Engineer: The site on this DUF551 domain-containing protein from Lachnospiraceae mixes aromatic rings on strands with charged side chains and backbone groups in loops. How does one minibinder cover the rings while satisfying the polar groups?

The target is: MNILEKILEEIEERKKAYHMYSKEVDMIAMLDIRQRMRELNCVEKIIRSHMDEVKNDDWIPVEERLPEEDERYKGRKVIDVLVTTAKGKATKVQRQSHNGYWWWGRIYGEPTAWQPLPEPYIKNPK

The starting binder is: SPIVTIDEDEFLLQIYARGRNRFLVRFRDKATGKISESEVDVSDEPSDDAKIFNILKAATKLLAENDAPTFDRAERAEAFESLSEYLRRR

Co-folded model of the target and the binder:
């Protein structure tokens, strides 16, 4: 579950709490609760309008940019990345420089998108 | 005769000349006998290295289409050298 989905879940829990409380209060307080719920609905709409932008944010299409074109790998001759293949599988592969040309290392399928390797797990972070 | 031969347990990949700037890439699945081929024209490429890059790119695509692994680094280097020698001598 990504961070936006967690935020939406928390908004929904707050809306549930307001709804339950609205059954127990006078009309003036109920109108105030309705205004609060209206604001939560507006915030929810804003979040949802950005959800599609997040779905593939970690993946970089190969037609947009290749690993050797990314500043984080400047000067590298071998780059380890995650790729998605045309067969819909994610795997680690090397992007390799040879004779001035760049190649994908041995892989089953054609890479369609890539992303940086995640940072390694650190059991006892400082 | 082929310029490049990659002979694996499960498949055979070969690259042939079909003209000055035309090449044939042939894939044979050893289990089924299925043959897949792709022709590549490199006339528009500015250098021998660019021609080789595009020939091997076509070979890589044919391997992927047939669910075969692509070249490892040593195989690619050997294929590159074989094609480079062919282009130099023609």
């Amino acid at each position: 579950m990504n961070i936006l989905e967690k935020i939406l879940e928390e908004i929904e829990e707050r809306k549930k709490a307001y709804h339950m409380y609205s059954k127990e209060v006078d009309m003036i307080a109920m109108l105030d609760i309705r205004q609060r719920m209206r604001e939560l609905n507006c915030v929810e709409k804003i979040i949802r309008s950005h959800m599609d932008e997040v779905k593939n944010d970690d993946w970089i299409p190969v037609e947009e940019r290749l690993p050797e074109e990314d500043e984080r790998y400047k000067g590298r001759k071998v780059i380890d990345v995650l790729v998605t293949t045309a067969k819909g599988k994610a795997t680690k592969v090397q992007r390799q420089s040879h004779n001035g040309y760049w190649w994908w290392g041995r892989i089953y399928g054609e890479p369609t998108a890539w992303q940086p390797l995640p940072e390694p797990y650190i059991k006892n972070p400082k | 005769s082929p310029i490049v031969t990659i002979d694996e347990d499960e498949f055979l990949l070969q690259i042939y000349a079909r003209g000055r700037n035309r090449f044939l890439v042939r894939f044979r699945d050893k289990a089924t006998g299925k043959i897949s081929e792709s022709e590549v024209d490199v006339s528009d490429e500015p250098s021998d290295d660019a021609k080789i890059f595009n020939i091997l790119k076509a070979a890589t695509k044919l391997l992927a289409e047939n669910d075969a692994p692509t070249f490892d680094r040593a195989e690619r280097a050997e294929a590159f050298e074989s094609l480079s020698e062919y282009l130099r001598r023609r």

Analyst: Every structure and outcome here is a computed prediction, with no assay behind it. Initially, the binder's first helix lies against target Tyr101 and Trp103, the following loop runs along target Gly105 to Tyr108, and the second helix reaches target Gln96, Trp103 and Arg106.

Engineer: Taking that binder as the current lead, what do p.Asp72Val in the loop and p.Arg76Tyr in helix 2 do?

Analyst: Predicted affinity falls. In the lead, Asp72 forms a salt bridge with target Arg106, while Arg76 hydrogen-bonds to target Gln96 and rests against Trp103. The variant cannot be placed reliably, so blaming lost polar contacts is only an inference.

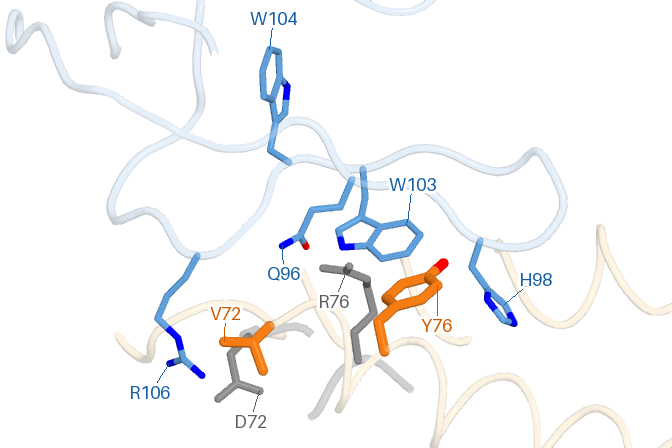
Substitutions p.Asp72Val and p.Arg76Tyr, old side chains gray and new ones orange, with target Gln96, Trp103 and Arg106 in blue. Each close-up shows one of several predicted models, with close polar atoms joined by dashes; the text goes by what most predictions agree on, which may be fewer bonds.

Engineer: And p.Ala50Met in helix 1 with p.Asp67Trp in the loop?

Analyst: The calculation strongly disfavors them. Ala50's backbone hydrogen-bonds to target Tyr101, and Asp67 pairs with target Lys87. Tryptophan cannot supply that negative charge, which may matter, though the new arrangement is uncertain.

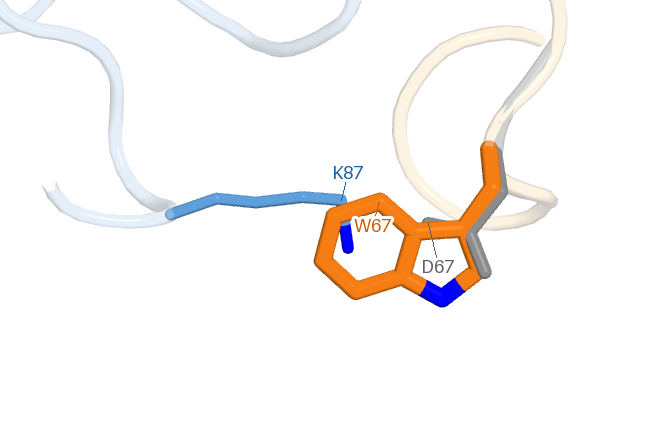
Substitution p.Asp67Trp near target Lys87, overlaid on the lead's pose.

Engineer: What about p.Asp49Phe in helix 1 with p.Asp67Ala?

Analyst: Predicted affinity is much lower, and no dependable binding mode emerges. Asp49 lies against target Tyr101, where a ring might seem suitable, but alanine also removes the charge facing target Lys87. Either substitution could be responsible.

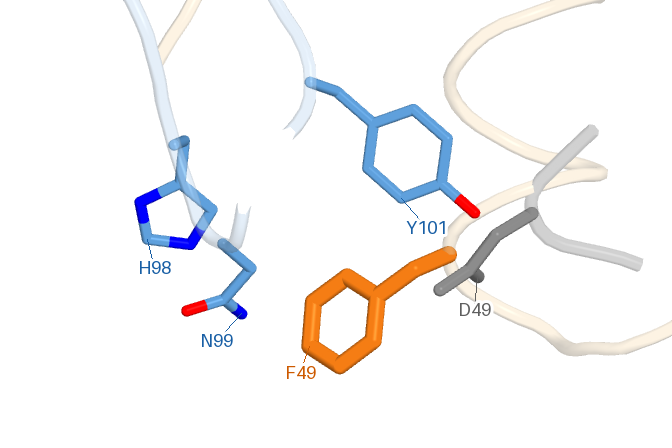
Substitution p.Asp49Phe with target His98, Asn99 and Tyr101.

Engineer: How about p.Ala50Leu with p.Glu75Asp in helix 2?

Analyst: The predicted effect is negative. Glu75 forms a salt bridge with target Arg106, and aspartate keeps the charge with less reach. Leucine adds bulk near target Tyr101. With the variant's placement unresolved, both explanations stay tentative.

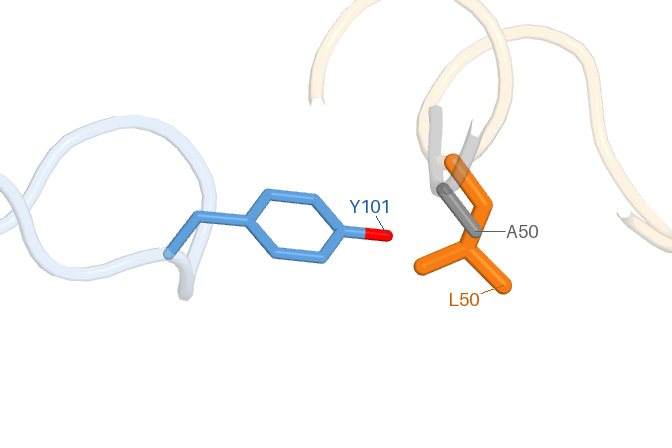
Substitution p.Ala50Leu beside target Tyr101.

Engineer: What happens with p.Pro69Trp and p.Thr70Met in the loop?

Analyst: Predicted affinity falls. Pro69 nestles against target Arg106 and Tyr108, while Thr70 hydrogen-bonds to the backbone of target Gly105 and Ile107. Methionine lacks threonine's hydroxyl, a plausible cost, but the new contacts are uncertain.

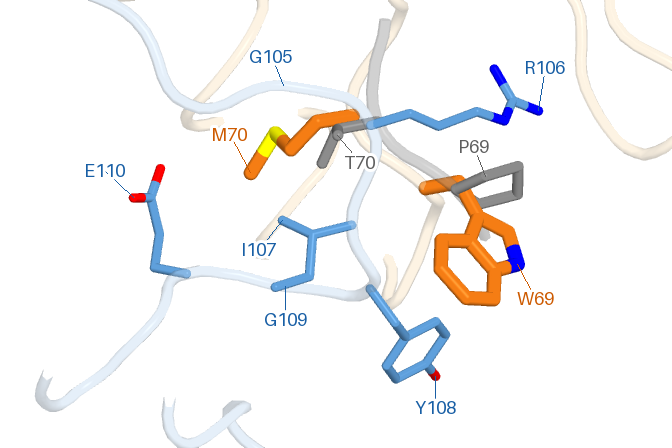
Substitutions p.Pro69Trp and p.Thr70Met along target Gly105 to Glu110.

Engineer: And p.Phe53Asp in helix 1 with p.Asp67Gly?

Analyst: That variant is predicted to be very harmful, with no trustworthy placement. Phe53 covers target Tyr101 and Trp103, where a carboxylate would probably be costly to bury. Glycine also gives up the pairing with target Lys87.

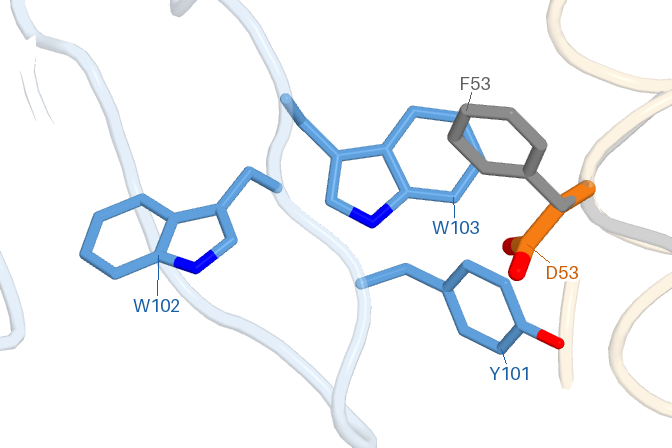
Substitution p.Phe53Asp overlaid on the lead's pose, with target Tyr101, Trp102 and Trp103.

Engineer: What about p.Pro69Ile with p.Ala77Ile in helix 2?

Analyst: Predicted affinity rises, and this becomes the current lead. Ile69 keeps proline's contacts with target Arg106 and Tyr108 and adds Ile107. Ile77 settles against target His98, which alanine only grazes. Binder Asp72 loses its packing and salt bridge with Arg106, so the added nonpolar contact seems to outweigh that loss. Neither substitution can be credited alone.

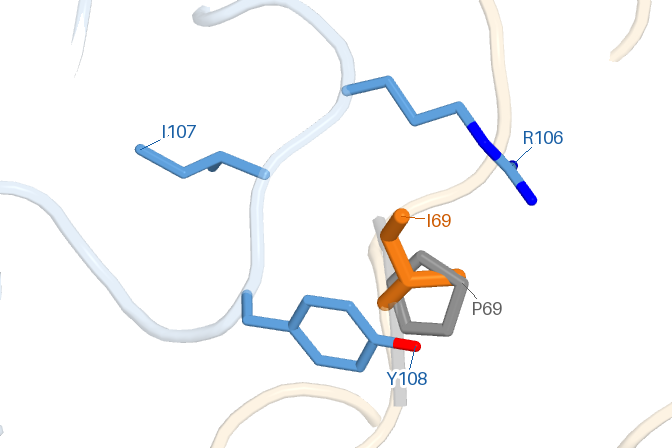
Substitution p.Pro69Ile with target Arg106, Ile107 and Tyr108.

Engineer: On that lead, what do p.Ala50Val and p.Thr70Pro do?

Analyst: Predicted affinity falls sharply. Thr70 hydrogen-bonds with target Gly105, Arg106 and Ile107, partly through its own backbone. Proline has neither a hydroxyl nor an amide hydrogen, and valine might disturb the backbone bond to target Tyr101. No reliable structure confirms either idea.

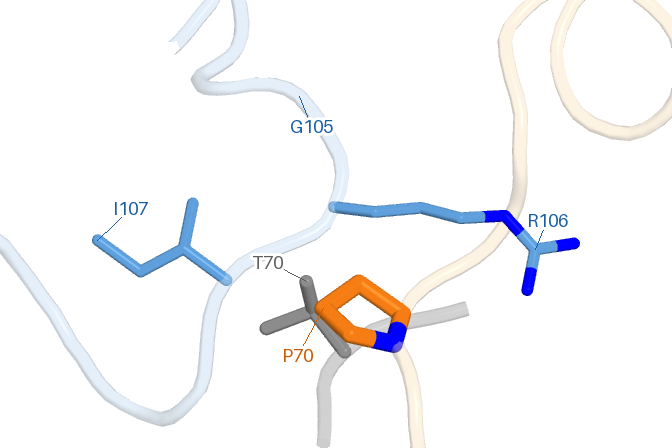
Substitution p.Thr70Pro with target Gly105, Arg106 and Ile107.

Engineer: And p.Glu8Arg with p.Glu10His, in a loop near the binder's amino terminus?

Analyst: The predicted effect is strongly negative. Glu8 forms a salt bridge with target Arg106, and Glu10 hydrogen-bonds to target Tyr108. An arginine facing Arg106 could be repelled, although the variant's geometry is unsettled.

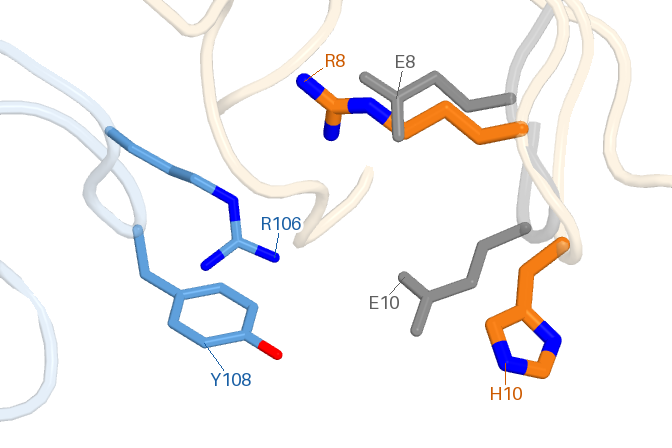
Substitutions p.Glu8Arg and p.Glu10His with target Arg106 and Tyr108.

Engineer: How does p.Ala50Thr fare with p.Arg73Asn in helix 2?

Analyst: Predicted affinity is lower. Thr50 keeps the backbone bond to target Tyr101 and adds side-chain hydrogen bonding, while binder Phe80 gains contact with target Asn99. However, Arg73 lies along target Gln96 and bonds to Ser97's backbone, whereas the shorter asparagine only brushes Gln96. That loss may outweigh the gains.

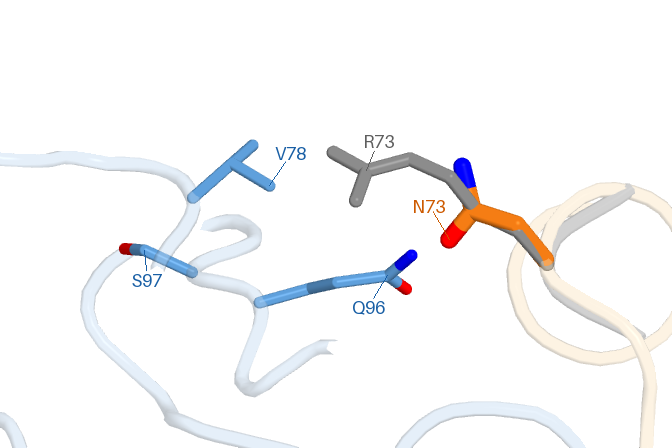
Substitution p.Arg73Asn with target Val78, Gln96 and Ser97.

Engineer: What about p.Ile69Tyr and p.Thr70Tyr?

Analyst: The calculation disfavors them. Tyr69 keeps isoleucine's partners, Tyr70 lies against target Trp104, Ile107 and Pro111, and binder Asp67 gains contact with target Tyr108. Position 70 retains its backbone bonds but loses threonine's side-chain bonds to target Gly105 and Ile107. Extra contact apparently fails to compensate.

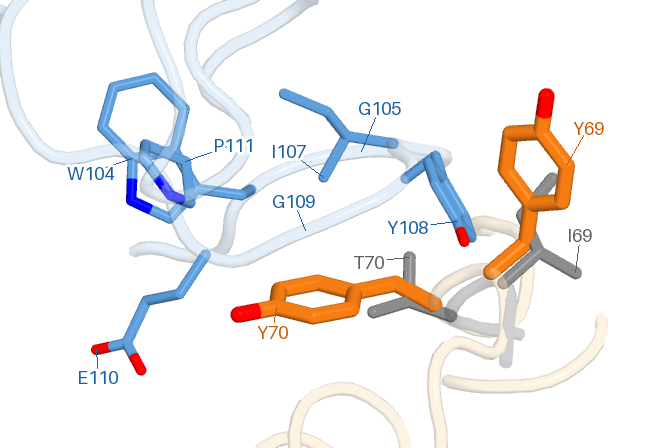
Substitutions p.Ile69Tyr and p.Thr70Tyr with target Trp104, Gly105, Ile107, Tyr108 and Pro111.

Engineer: And p.Asp67Met with p.Arg73Gln?

Analyst: Predicted affinity is far lower, and the complex is poorly defined. Methionine cannot form the salt bridge to target Lys87, and glutamine may be too short to replace arginine at target Gln96 and Ser97.

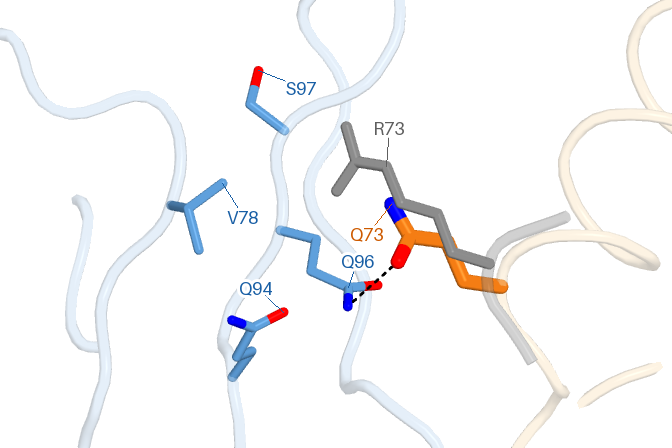
Substitution p.Arg73Gln with target Val78, Gln94, Gln96 and Ser97.

Engineer: What comes of p.Leu56Phe in helix 1 with p.Phe71Asp in the loop?

Analyst: The pair is predicted to be very harmful. Leu56 rests on target Trp103, where a rigid ring might fit poorly. Phe71 hardly reaches target Arg106, so its contacts explain little, and the variant has no dependable placement.

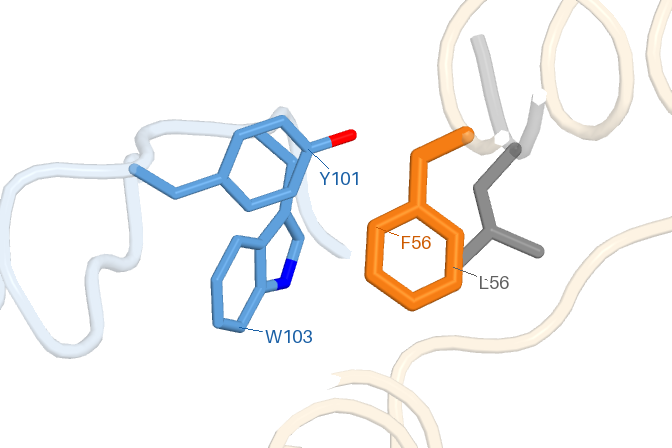
Substitution p.Leu56Phe with target Tyr101 and Trp103.

Engineer: And p.Phe71Asp with p.Phe80Val in helix 2?

Analyst: Predicted affinity falls steeply, again without a clear binding mode. Phe80 leans on target His98, which valine may not reach. The recurrence of p.Phe71Asp suggests that Phe71 could support the binder's loop, but no variant isolates it.

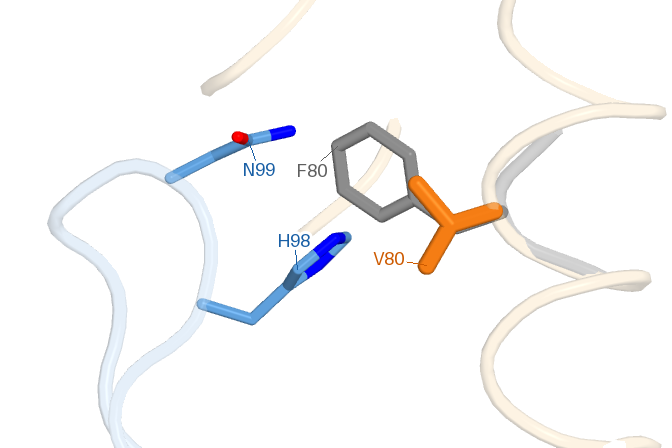
Substitution p.Phe80Val overlaid on the lead's pose, with target His98 and Asn99.

Engineer: How about p.Phe53Ile and p.Lys61Gln, both in helix 1?

Analyst: The predicted effect is negative. Ile53 still meets target Tyr101 and Trp103, but binder Ala50 loses its backbone bond to Tyr101. Lys61's marginal contact with target Glu110 also disappears. Phenylalanine's flat ring may seat the helix better.

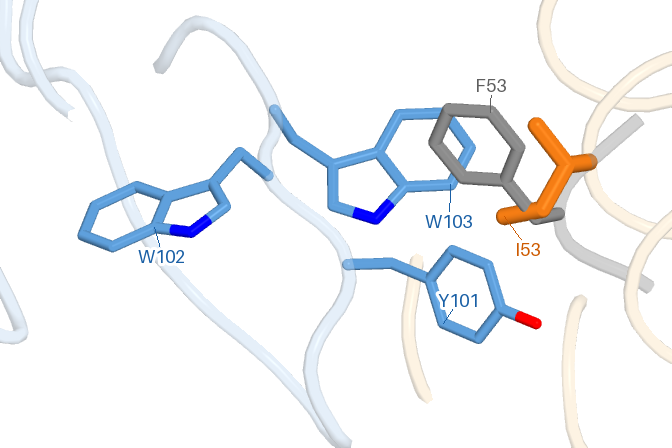
Substitution p.Phe53Ile with target Tyr101, Trp102 and Trp103.

Engineer: What do p.Ala64Val in helix 1 and p.Asp72Thr do?

Analyst: Predicted affinity is higher, making this the current lead. Val64 sits against target Gly109 as alanine does, with more nonpolar surface. Thr72 rests against target Arg106, which Asp72 only skims in the preceding lead. A closer fit at either position could explain the gain.

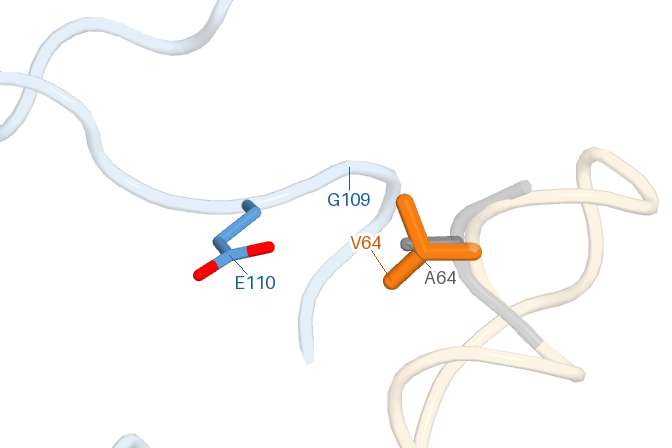
Substitution p.Ala64Val with target Gly109 and Glu110.

Engineer: Which design comes out best overall?

Analyst: The one carrying p.Ala64Val, p.Pro69Ile, p.Asp72Thr and p.Ala77Ile. Its predicted affinity is far higher than the starting binder's, and its interface is modelled with moderate confidence.

Its sequence is: SPIVTIDEDEFLLQIYARGRNRFLVRFRDKATGKISESEVDVSDEPSDDAKIFNILKAATKLLVENDAITFTRAERIEAFESLSEYLRRR

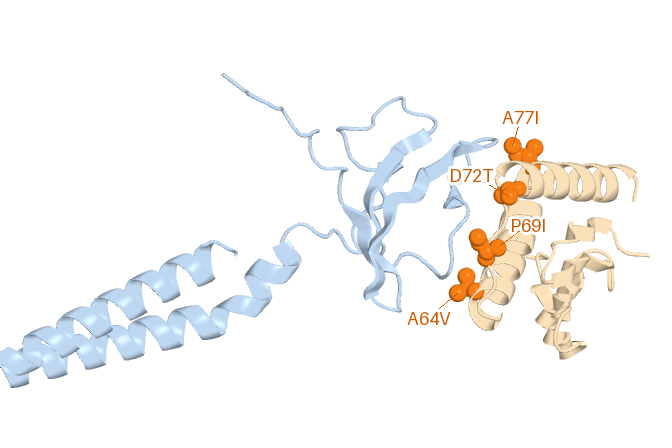
The whole final complex, target pale blue and binder pale orange, with side chains that differ from the start as orange spheres.

Engineer: So what does this target want from a binder?

Analyst: The predictions favor nonpolar cover for the target's rings: binder Phe53 and Leu56 over the Tyr101 and Trp103 patch, and Ile77 and Phe80 against His98. Along the target's loop, they favor compact branched side chains in the binder, namely Val64, Ile69 and Thr72.

They also favor keeping the polar partners. Binder Glu8 and Glu75 face target Arg106, and Asp67 faces target Lys87. Binder Thr70 offers a small hydroxyl side chain and its own backbone to the target's loop, while the long Arg73 and Arg76 reach the target strand at Gln96 and Ser97.

Variants that remove or shorten those partners, enlarge binder Ala50, put large aromatics at 69 or 70, or place aspartate at 53 or 71 are disfavored. Because the substitutions all come in pairs, each single-position preference remains an inference.